Q: The target is an antibiotic biosynthesis monooxygenase from Nitrososphaeria: MEKTNENSSFRVLATLEAKSESRQELMDFLVSLVIPARKEEGNISYDLYRSTQNPNEFLFDEVWRTKGDFDRHYDSLKSQNNRERVRGLLAKPLEINTYLRVTE

The starting nanobody, numbered sequentially along its chain, is: EVQLVESGGGLVQPGGSLRLSCAASGGSIGGYLMGWFRQAPGKEREFVAAIQSGFGARAYADSVKGRFTISADNSKNTAYLQMNSLKPEDTAVYYCAKDNRYGRTDWGQGTLVTVSS

Predicted starting complex, target first:
């Protein structure tokens, strides 16, 4: 993996909305991802939130050294058959938005 | 600095039970994600269980679901792993983990669990 001296952190906001009957199952699964993800190379932070306005909505706020580090993380989740499990728990498709830091 | 000390490991026969404890000092476990991991000889450290008691969230590796139960007692600043129906493949050093506010994880020194006849 190649680093640059100008490496901006790569931020990912992933929003997941559970079916009401699956809220707890989704939250339990998402919690299981946190500590392992923080051990992955290139992870700077990996935090899980639940919405104060919609109890079925969860947010991962992830920061990675590079897009490639995030891509490797995301690919590993697919290879663990997690994508099918999560898709069954969601009320709507997973939403992933990515950002580069503009301010320090 | 948070210090985590695991205890409760030992030798047990297949089908037996053990309860592991993870006592924390130098910081509270309340409001934080606590976890148990294990590492068998020659293998990578793998996820076993996690708890975030403030949200009632508990997660388990598929290999231990139905047999292991994670819990926490915030008043004793201690997390627990109740291990039932133990199998030889559960033999490993078990590590307690605590996440912190900056995305880093604190680890204990580990406690050995051996499941053998």
């Amino acid at each position: 993996m190649e680093k640059t001296n100008e490496n901006s952190s790569f931020r990912v906001l992933a929003t997941l909305e559970a079916k009401s009957e699956s809220r707890q199952e989704l939250m339990d699964f998402l919690v299981s991802l946190v500590i392992p993800a923080r051990k992955e190379e290139g992870n700077i932070s990996y935090d899980l939130y639940r919405s104060t306005q919609n109890p079925n909505e969860f947010l991962f706020d992830e920061v990675w050294r590079t897009k490639g580090d995030f891509d490797r993380h995301y690919d590993s989740l697919k290879s663990q058959n997690n994508r099918e499990r999560v898709r069954g728990l969601l009320a709507k498709p997973l939403e992933i938005n990515t950002y580069l830091r503009v301010t320090e | 600095e948070v210090q985590l000390v695991e205890s409760g490991g030992g030798l047990v026969q297949p089908g037996g039970s053990l309860r592991l404890s993870c006592a924390a000092s130098g910081g509270s476990i309340g409001g934080y994600l606590m976890g148990w991991f294990r590492q068998a000889p020659g293998k990578e450290r793998e996820f076993v269980a996690a708890i975030q008691s403030g949200f009632g969230a508990r997660a388990y590796a598929d290999s231990v679901k139905g047999r292991f139960t994670i819990s926490a007692d915030n008043s004793k600043n201690t997390a627990y792993l109740q291990m039932n129906s133990l199998k030889p493949e559960d033999t490993a050093v078990y590590y307690c983990a605590k996440d912190n506010r900056y995305g880093r994880t604190d680890w204990g020194q580990g406690t050995l669990v051996t499941v053998s006849s």

A: All the structures and binding outcomes discussed here come from computation, and none is measured.

Q: Round 1 makes the binder mutations p.Ala59Arg + p.Gly103Thr, in CDR2 and CDR3. What happens?

A: The pair is strongly disfavored by the calculation. Binder Ala59 rests against target Ser32, and Gly103 grazes target Arg38. The variant has no reliable pose, so its contacts are unknown. Arginine may crowd a spot that suits a methyl group, but either mutation could be responsible.

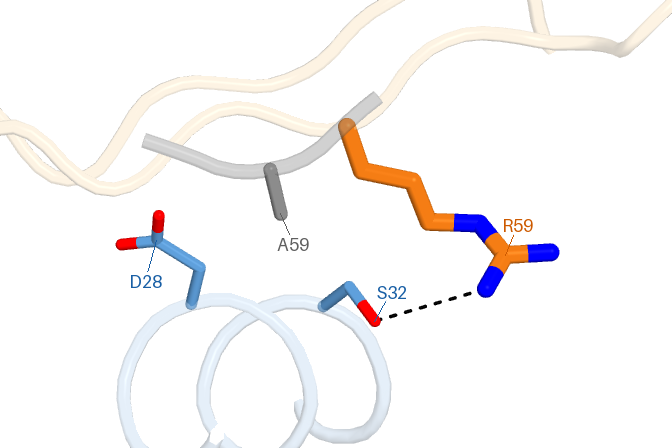
Binder p.Ala59Arg is shown with target Asp28 and Ser32, with the old side chain gray, the new one orange and target residues blue. Here and below, any dashes link polar atoms that lie close in one sampled model; the description keeps to bonds found in a majority of the models.

Q: Round 2 returns to the start with p.Asp99Trp + p.Thr105Ile, both in CDR3. How does it fare?

A: It is expected to hurt. Binder Asp99 forms a salt bridge with target Arg38, while binder Thr105 has no consistent partner. Tryptophan removes the charge and adds bulk, which may be why the binder cannot be placed with confidence.

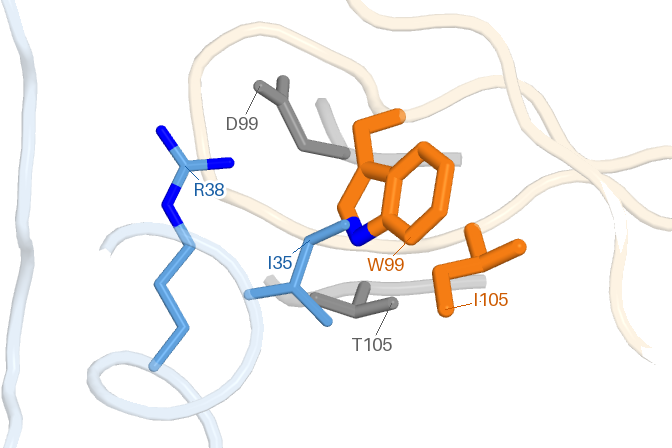
Binder p.Asp99Trp + p.Thr105Ile is shown with target Ile35 and Arg38.

Q: And p.Asp99Trp + p.Thr105Tyr in round 3?

A: This too is predicted to be harmful, and the pose is uncertain. The shared tryptophan is a natural suspect, although it is never tested alone.

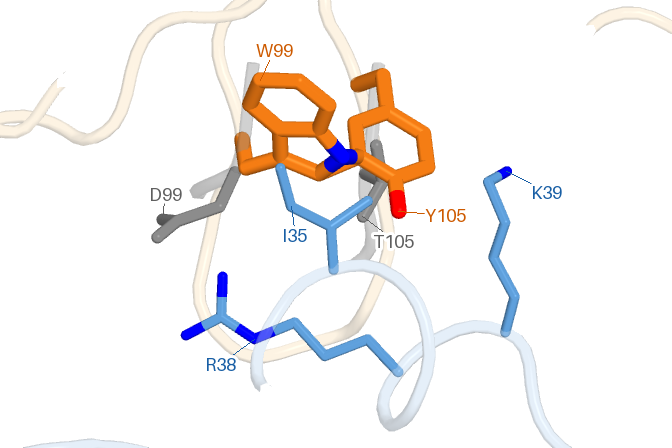
Binder p.Asp99Trp + p.Thr105Tyr appears with target Ile35, Arg38 and Lys39.

Q: What does round 4 give, with p.Gly56Ile + p.Arg58Gly + p.Asp99Glu?

A: It is expected to hurt badly. In CDR2, the backbones of Gly56 and Arg58 hydrogen-bond to target Gln24 and Asp28, respectively. Removing one glycine and introducing another could reshape that loop, while glutamate keeps the charge at binder position 99 but lengthens its reach. No dependable pose emerges to separate these effects.

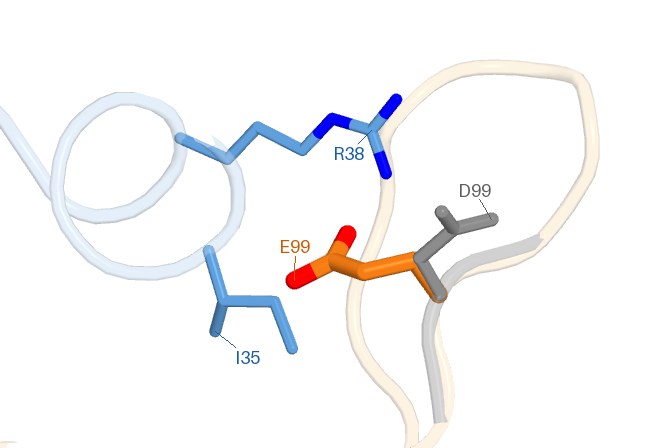
Binder p.Asp99Glu is laid onto the earlier design's pose, with target Ile35 and Arg38.

Q: Round 5 spans all three CDRs with p.Gly35Leu + p.Gly56Ser + p.Gly103Gln. What is the result?

A: The calculation disfavors it heavily. Binder Gly35 only brushes target Ile35, and the other two glycines lie by target Gln24 and Arg38. Giving all three a side chain may cost room or backbone freedom, though the new contacts are unresolved.

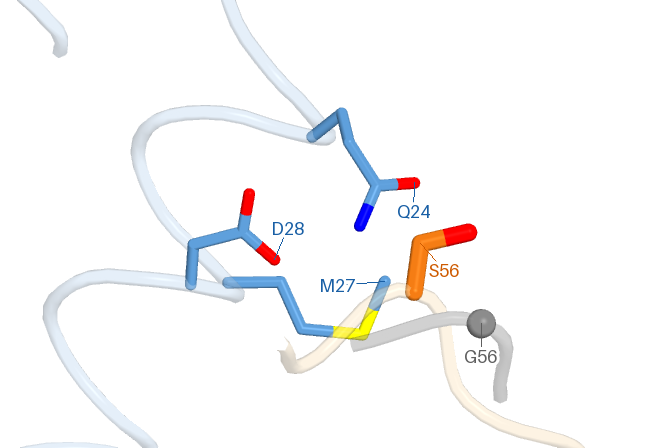
Binder p.Gly56Ser is overlaid on the earlier pose, with target Gln24, Met27 and Asp28.

Q: How about p.Gly35Asp + p.Arg104Lys in round 6?

A: That is predicted to be very harmful. Binder Arg104, in CDR3, has no lasting target contact, and lysine preserves its charge. An aspartate near the hydrophobic target Ile35 seems the likelier problem, since burying a charge is costly, but there is no trustworthy pose to confirm it.

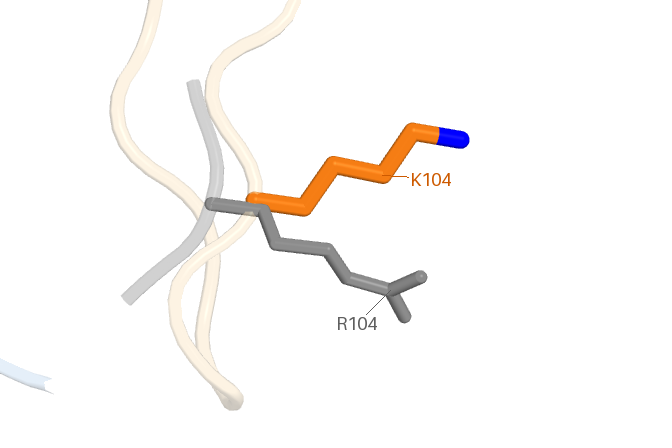
Binder p.Arg104Lys is laid onto the earlier pose, with no target residue close enough to draw.

Q: Round 7 brings p.Leu33Phe + p.Tyr102Asn. What follows?

A: The combination is strongly disfavored by the calculation. Leu33 in CDR1 nestles against Val34 and Ile35 on a target helix, while Tyr102 in CDR3 skims target Ile44. The variant's placement is unclear. A rigid aromatic ring may fit that aliphatic patch less well than leucine does.

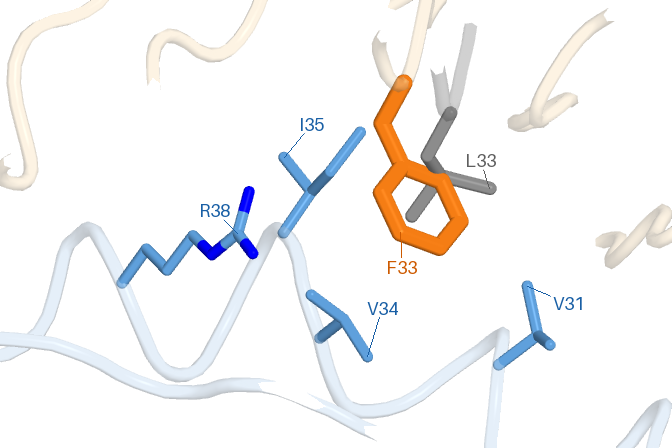
Binder p.Leu33Phe is shown with target Val31, Val34, Ile35 and Arg38.

Q: What about round 8, p.Gly35Glu + p.Gly56Leu?

A: It is expected to hurt a great deal. Again an acid replaces the binder glycine beside target Ile35, and a side chain is added where the binder backbone bonds to target Gln24. Either could explain why no convincing pose is found.

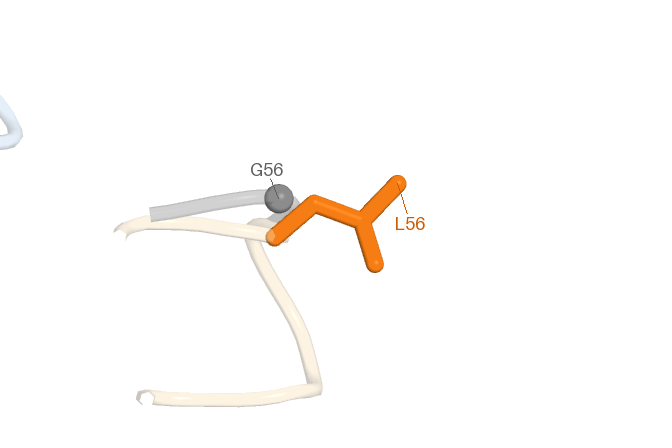
Binder p.Gly56Leu appears with no target residue near enough to draw.

Q: And p.Gly56Gln + p.Asp99Arg + p.Gly103Lys in round 9?

A: This set is predicted to be highly harmful. Binder positions 99 and 103 both start beside target Arg38, so two positive charges there could turn attraction into repulsion. The pose is unresolved, however, and losing binder Gly56 may matter too.

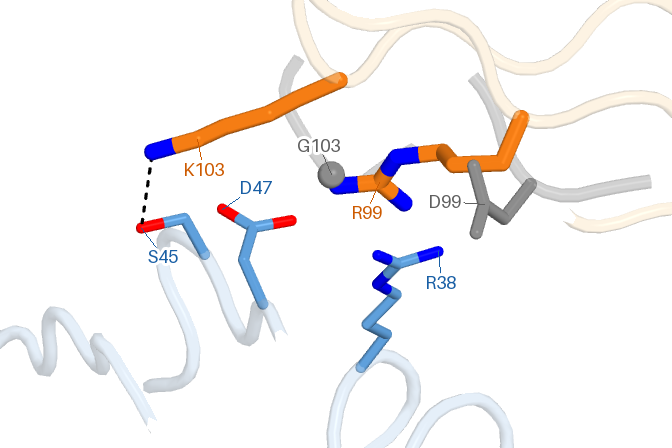
Binder p.Asp99Arg + p.Gly103Lys is shown with target Arg38, Ser45 and Asp47.

Q: Round 10 makes a single CDR2 mutation, p.Phe55His. How does it do?

A: It is disfavored by the calculation. Binder Phe55 lies against target Met27 and Arg50. Histidine's contacts cannot be assigned, but its smaller, more polar ring probably covers the methionine and the arginine's flank less well.

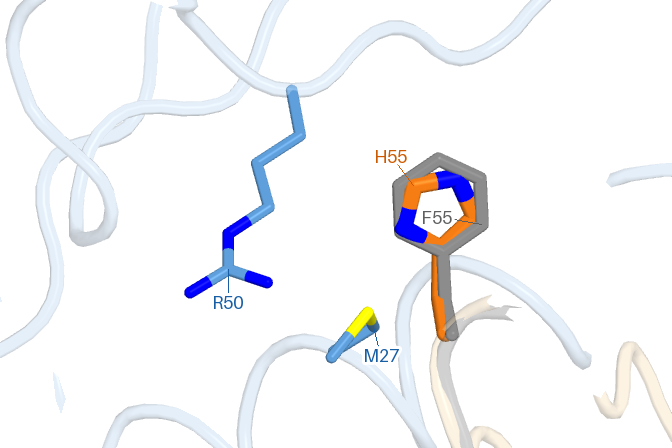
Binder p.Phe55His appears with target Met27 and Arg50.

Q: Round 11 changes CDR3 with p.Asn100Asp + p.Gly103Glu. What is predicted?

A: The pair is expected to hurt. Both original binder residues make only glancing contact with target Arg38. Acids might seem natural partners for it, yet the variant has no settled pose, and the contacts do not explain the result.

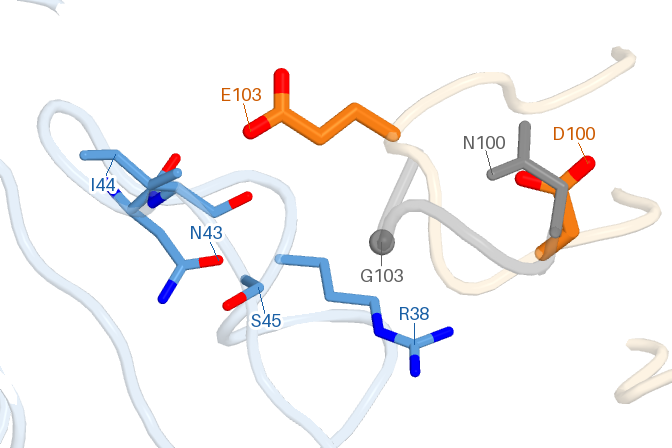
Binder p.Asn100Asp + p.Gly103Glu is shown with target Arg38, Asn43, Ile44 and Ser45.

Q: What does p.Arg58Thr do in round 12?

A: It is predicted to be harmful, so the start remains the best design so far. Binder Arg58 bonds to target Asp28 through its backbone, which threonine could also do, but the pose becomes uncertain. A branched side chain may alter the backbone's shape, or the positive charge may be useful near that aspartate.

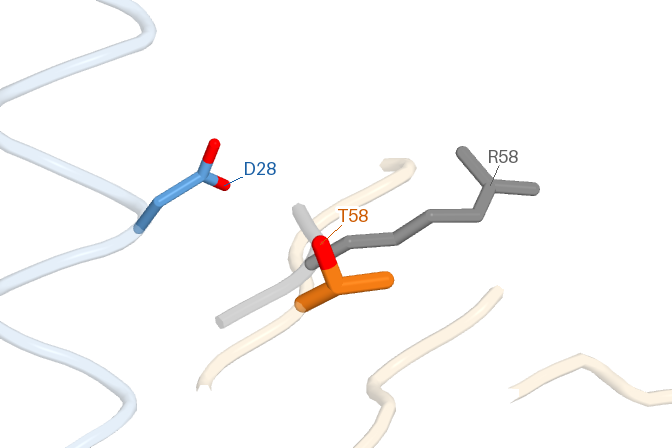
Binder p.Arg58Thr appears with target Asp28.

Q: Round 13 pairs p.Gly35Ala + p.Tyr102Thr. How does that compare?

A: It is favored by the calculation and becomes the best design so far. Binder Ala35 brushes target Ile35 just as glycine does. Binder Thr102 gives up tyrosine's faint contact with target Ile44 and finds no regular partner. These contacts do not explain the gain, and neither mutation can be credited alone.

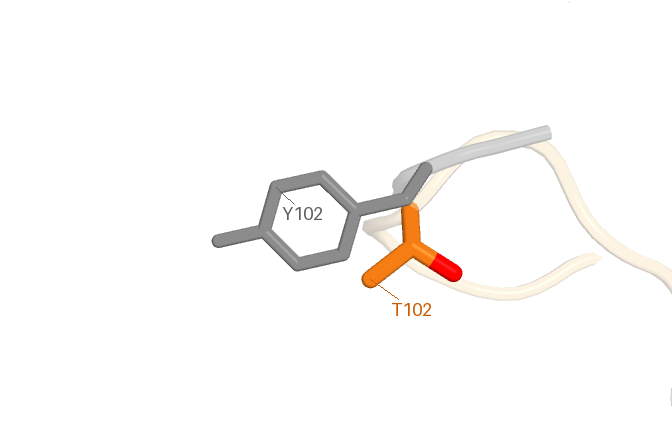
Binder p.Tyr102Thr is shown with no target residue close enough to draw.

Q: On that background, round 14 adds p.Leu33Ser + p.Gly56Val + p.Asp99Asn. What happens?

A: They are expected to hurt severely and are not kept. Serine shrinks the binder's hydrophobic surface facing target Val34 and Ile35, valine restricts the backbone near target Gln24, and asparagine cannot form the salt bridge to target Arg38. With no reliable pose, any of these could contribute.

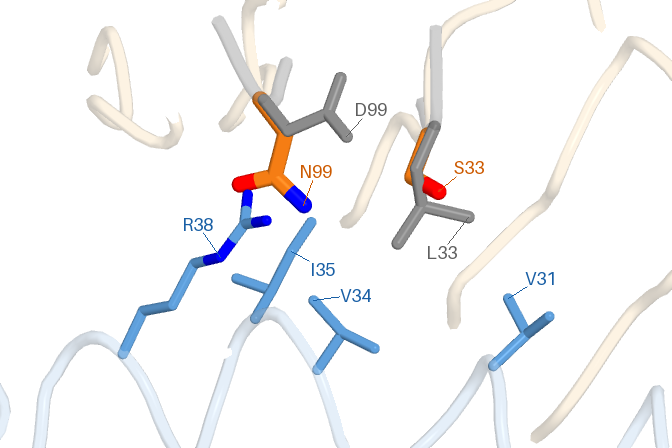
Binder p.Leu33Ser + p.Asp99Asn appears with target Val31, Val34, Ile35 and Arg38.

Q: And p.Gly103Ser alone, in round 15?

A: It is predicted to be helpful and is carried forward. Binder Gly103 only grazes target Arg38 and Asp47. Serine hydrogen-bonds to both, and to the backbone of target Tyr46, while resting against target Ser45. Its small hydroxyl group can donate and accept hydrogen bonds, which plausibly suits this polar spot where helix and strand meet. The larger threonine, glutamine, lysine and glutamate may fit less well, though each comes with other mutations.

Elsewhere, the backbone of binder Arg104 gains a hydrogen bond to target Arg38, and binder Asp99 loses its salt bridge. That bridge therefore looks dispensable in this arrangement.

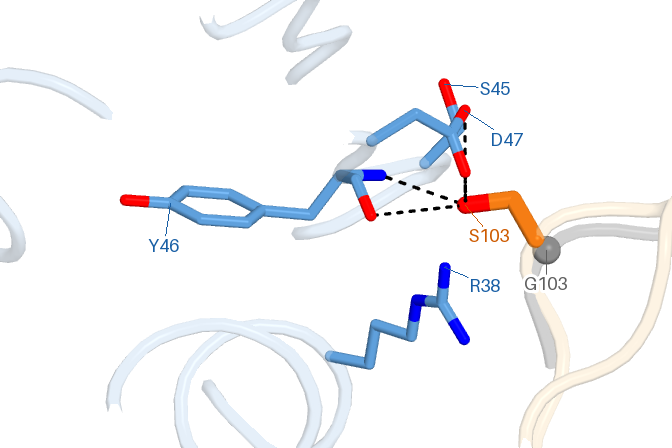
Binder p.Gly103Ser is shown with target Arg38, Ser45, Tyr46 and Asp47.

Q: Round 16 adds p.Gly30Ser + p.Ala35Gly + p.Thr105Val. What is the outcome?

A: The set is expected to help, and all three are kept. Binder Thr105 by now lies against target Ile35, and valine contacts both that residue and target Arg38. Binder Ala97 also gains contact with target Ile35. In CDR1, position 30 has no consistent partner before or after, and the restored Gly35 loses alanine's light touch on the target. Swapping threonine's hydroxyl for a methyl plausibly suits the hydrophobic surface, but that mutation is not isolated.

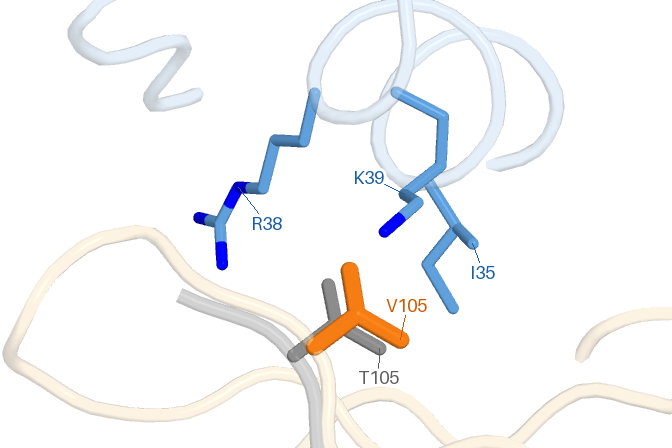
Binder p.Thr105Val appears with target Ile35, Arg38 and Lys39.

Q: Which design is best overall?

A: The one from round 16, which the calculation strongly favors over the start. It carries p.Gly30Ser + p.Tyr102Thr + p.Gly103Ser + p.Thr105Val: EVQLVESGGGLVQPGGSLRLSCAASGGSISGYLMGWFRQAPGKEREFVAAIQSGFGARAYADSVKGRFTISADNSKNTAYLQMNSLKPEDTAVYYCAKDNRTSRVDWGQGTLVTVSS

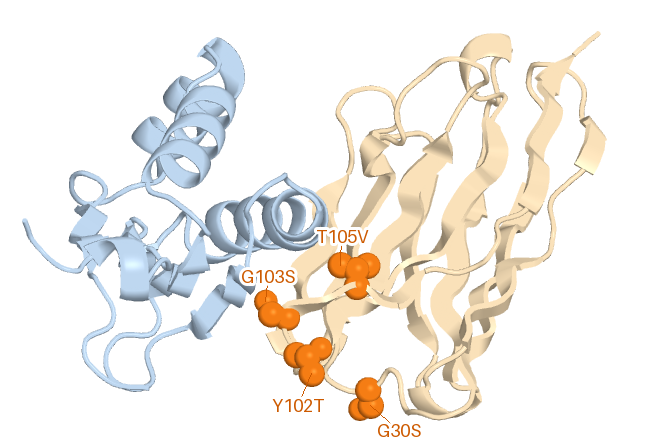
The whole final complex shows the target in pale blue, the binder in pale orange and the side chains that differ from the start as orange spheres.

Q: What does this target want from a binder?

A: The predictions favor hydrophobic cover around target Ile35, supplied by binder Leu33, Phe37, Ala97, Val105 and Trp107. Binder Phe47 and the small Ala59 meet target Ser32 nearby. In CDR2, they favor Phe55 against target Met27 and Arg50, Ala57 against target Met27 and Val31, and Gly56 and Arg58 making backbone hydrogen bonds to target Gln24 and Asp28. Framework Asp62 adds a salt bridge to target Arg85, although binder Lys65 keeps a like charge close by. The clearest single gain is a small hydrogen-bonding side chain, serine, at binder position 103.

The predictions argue against histidine at binder position 55 and threonine at 58. Less certainly, because those mutations come in groups, they disfavor replacing binder Leu33, Gly56 or Asp99, and placing large or charged side chains at 35, 59 or 103.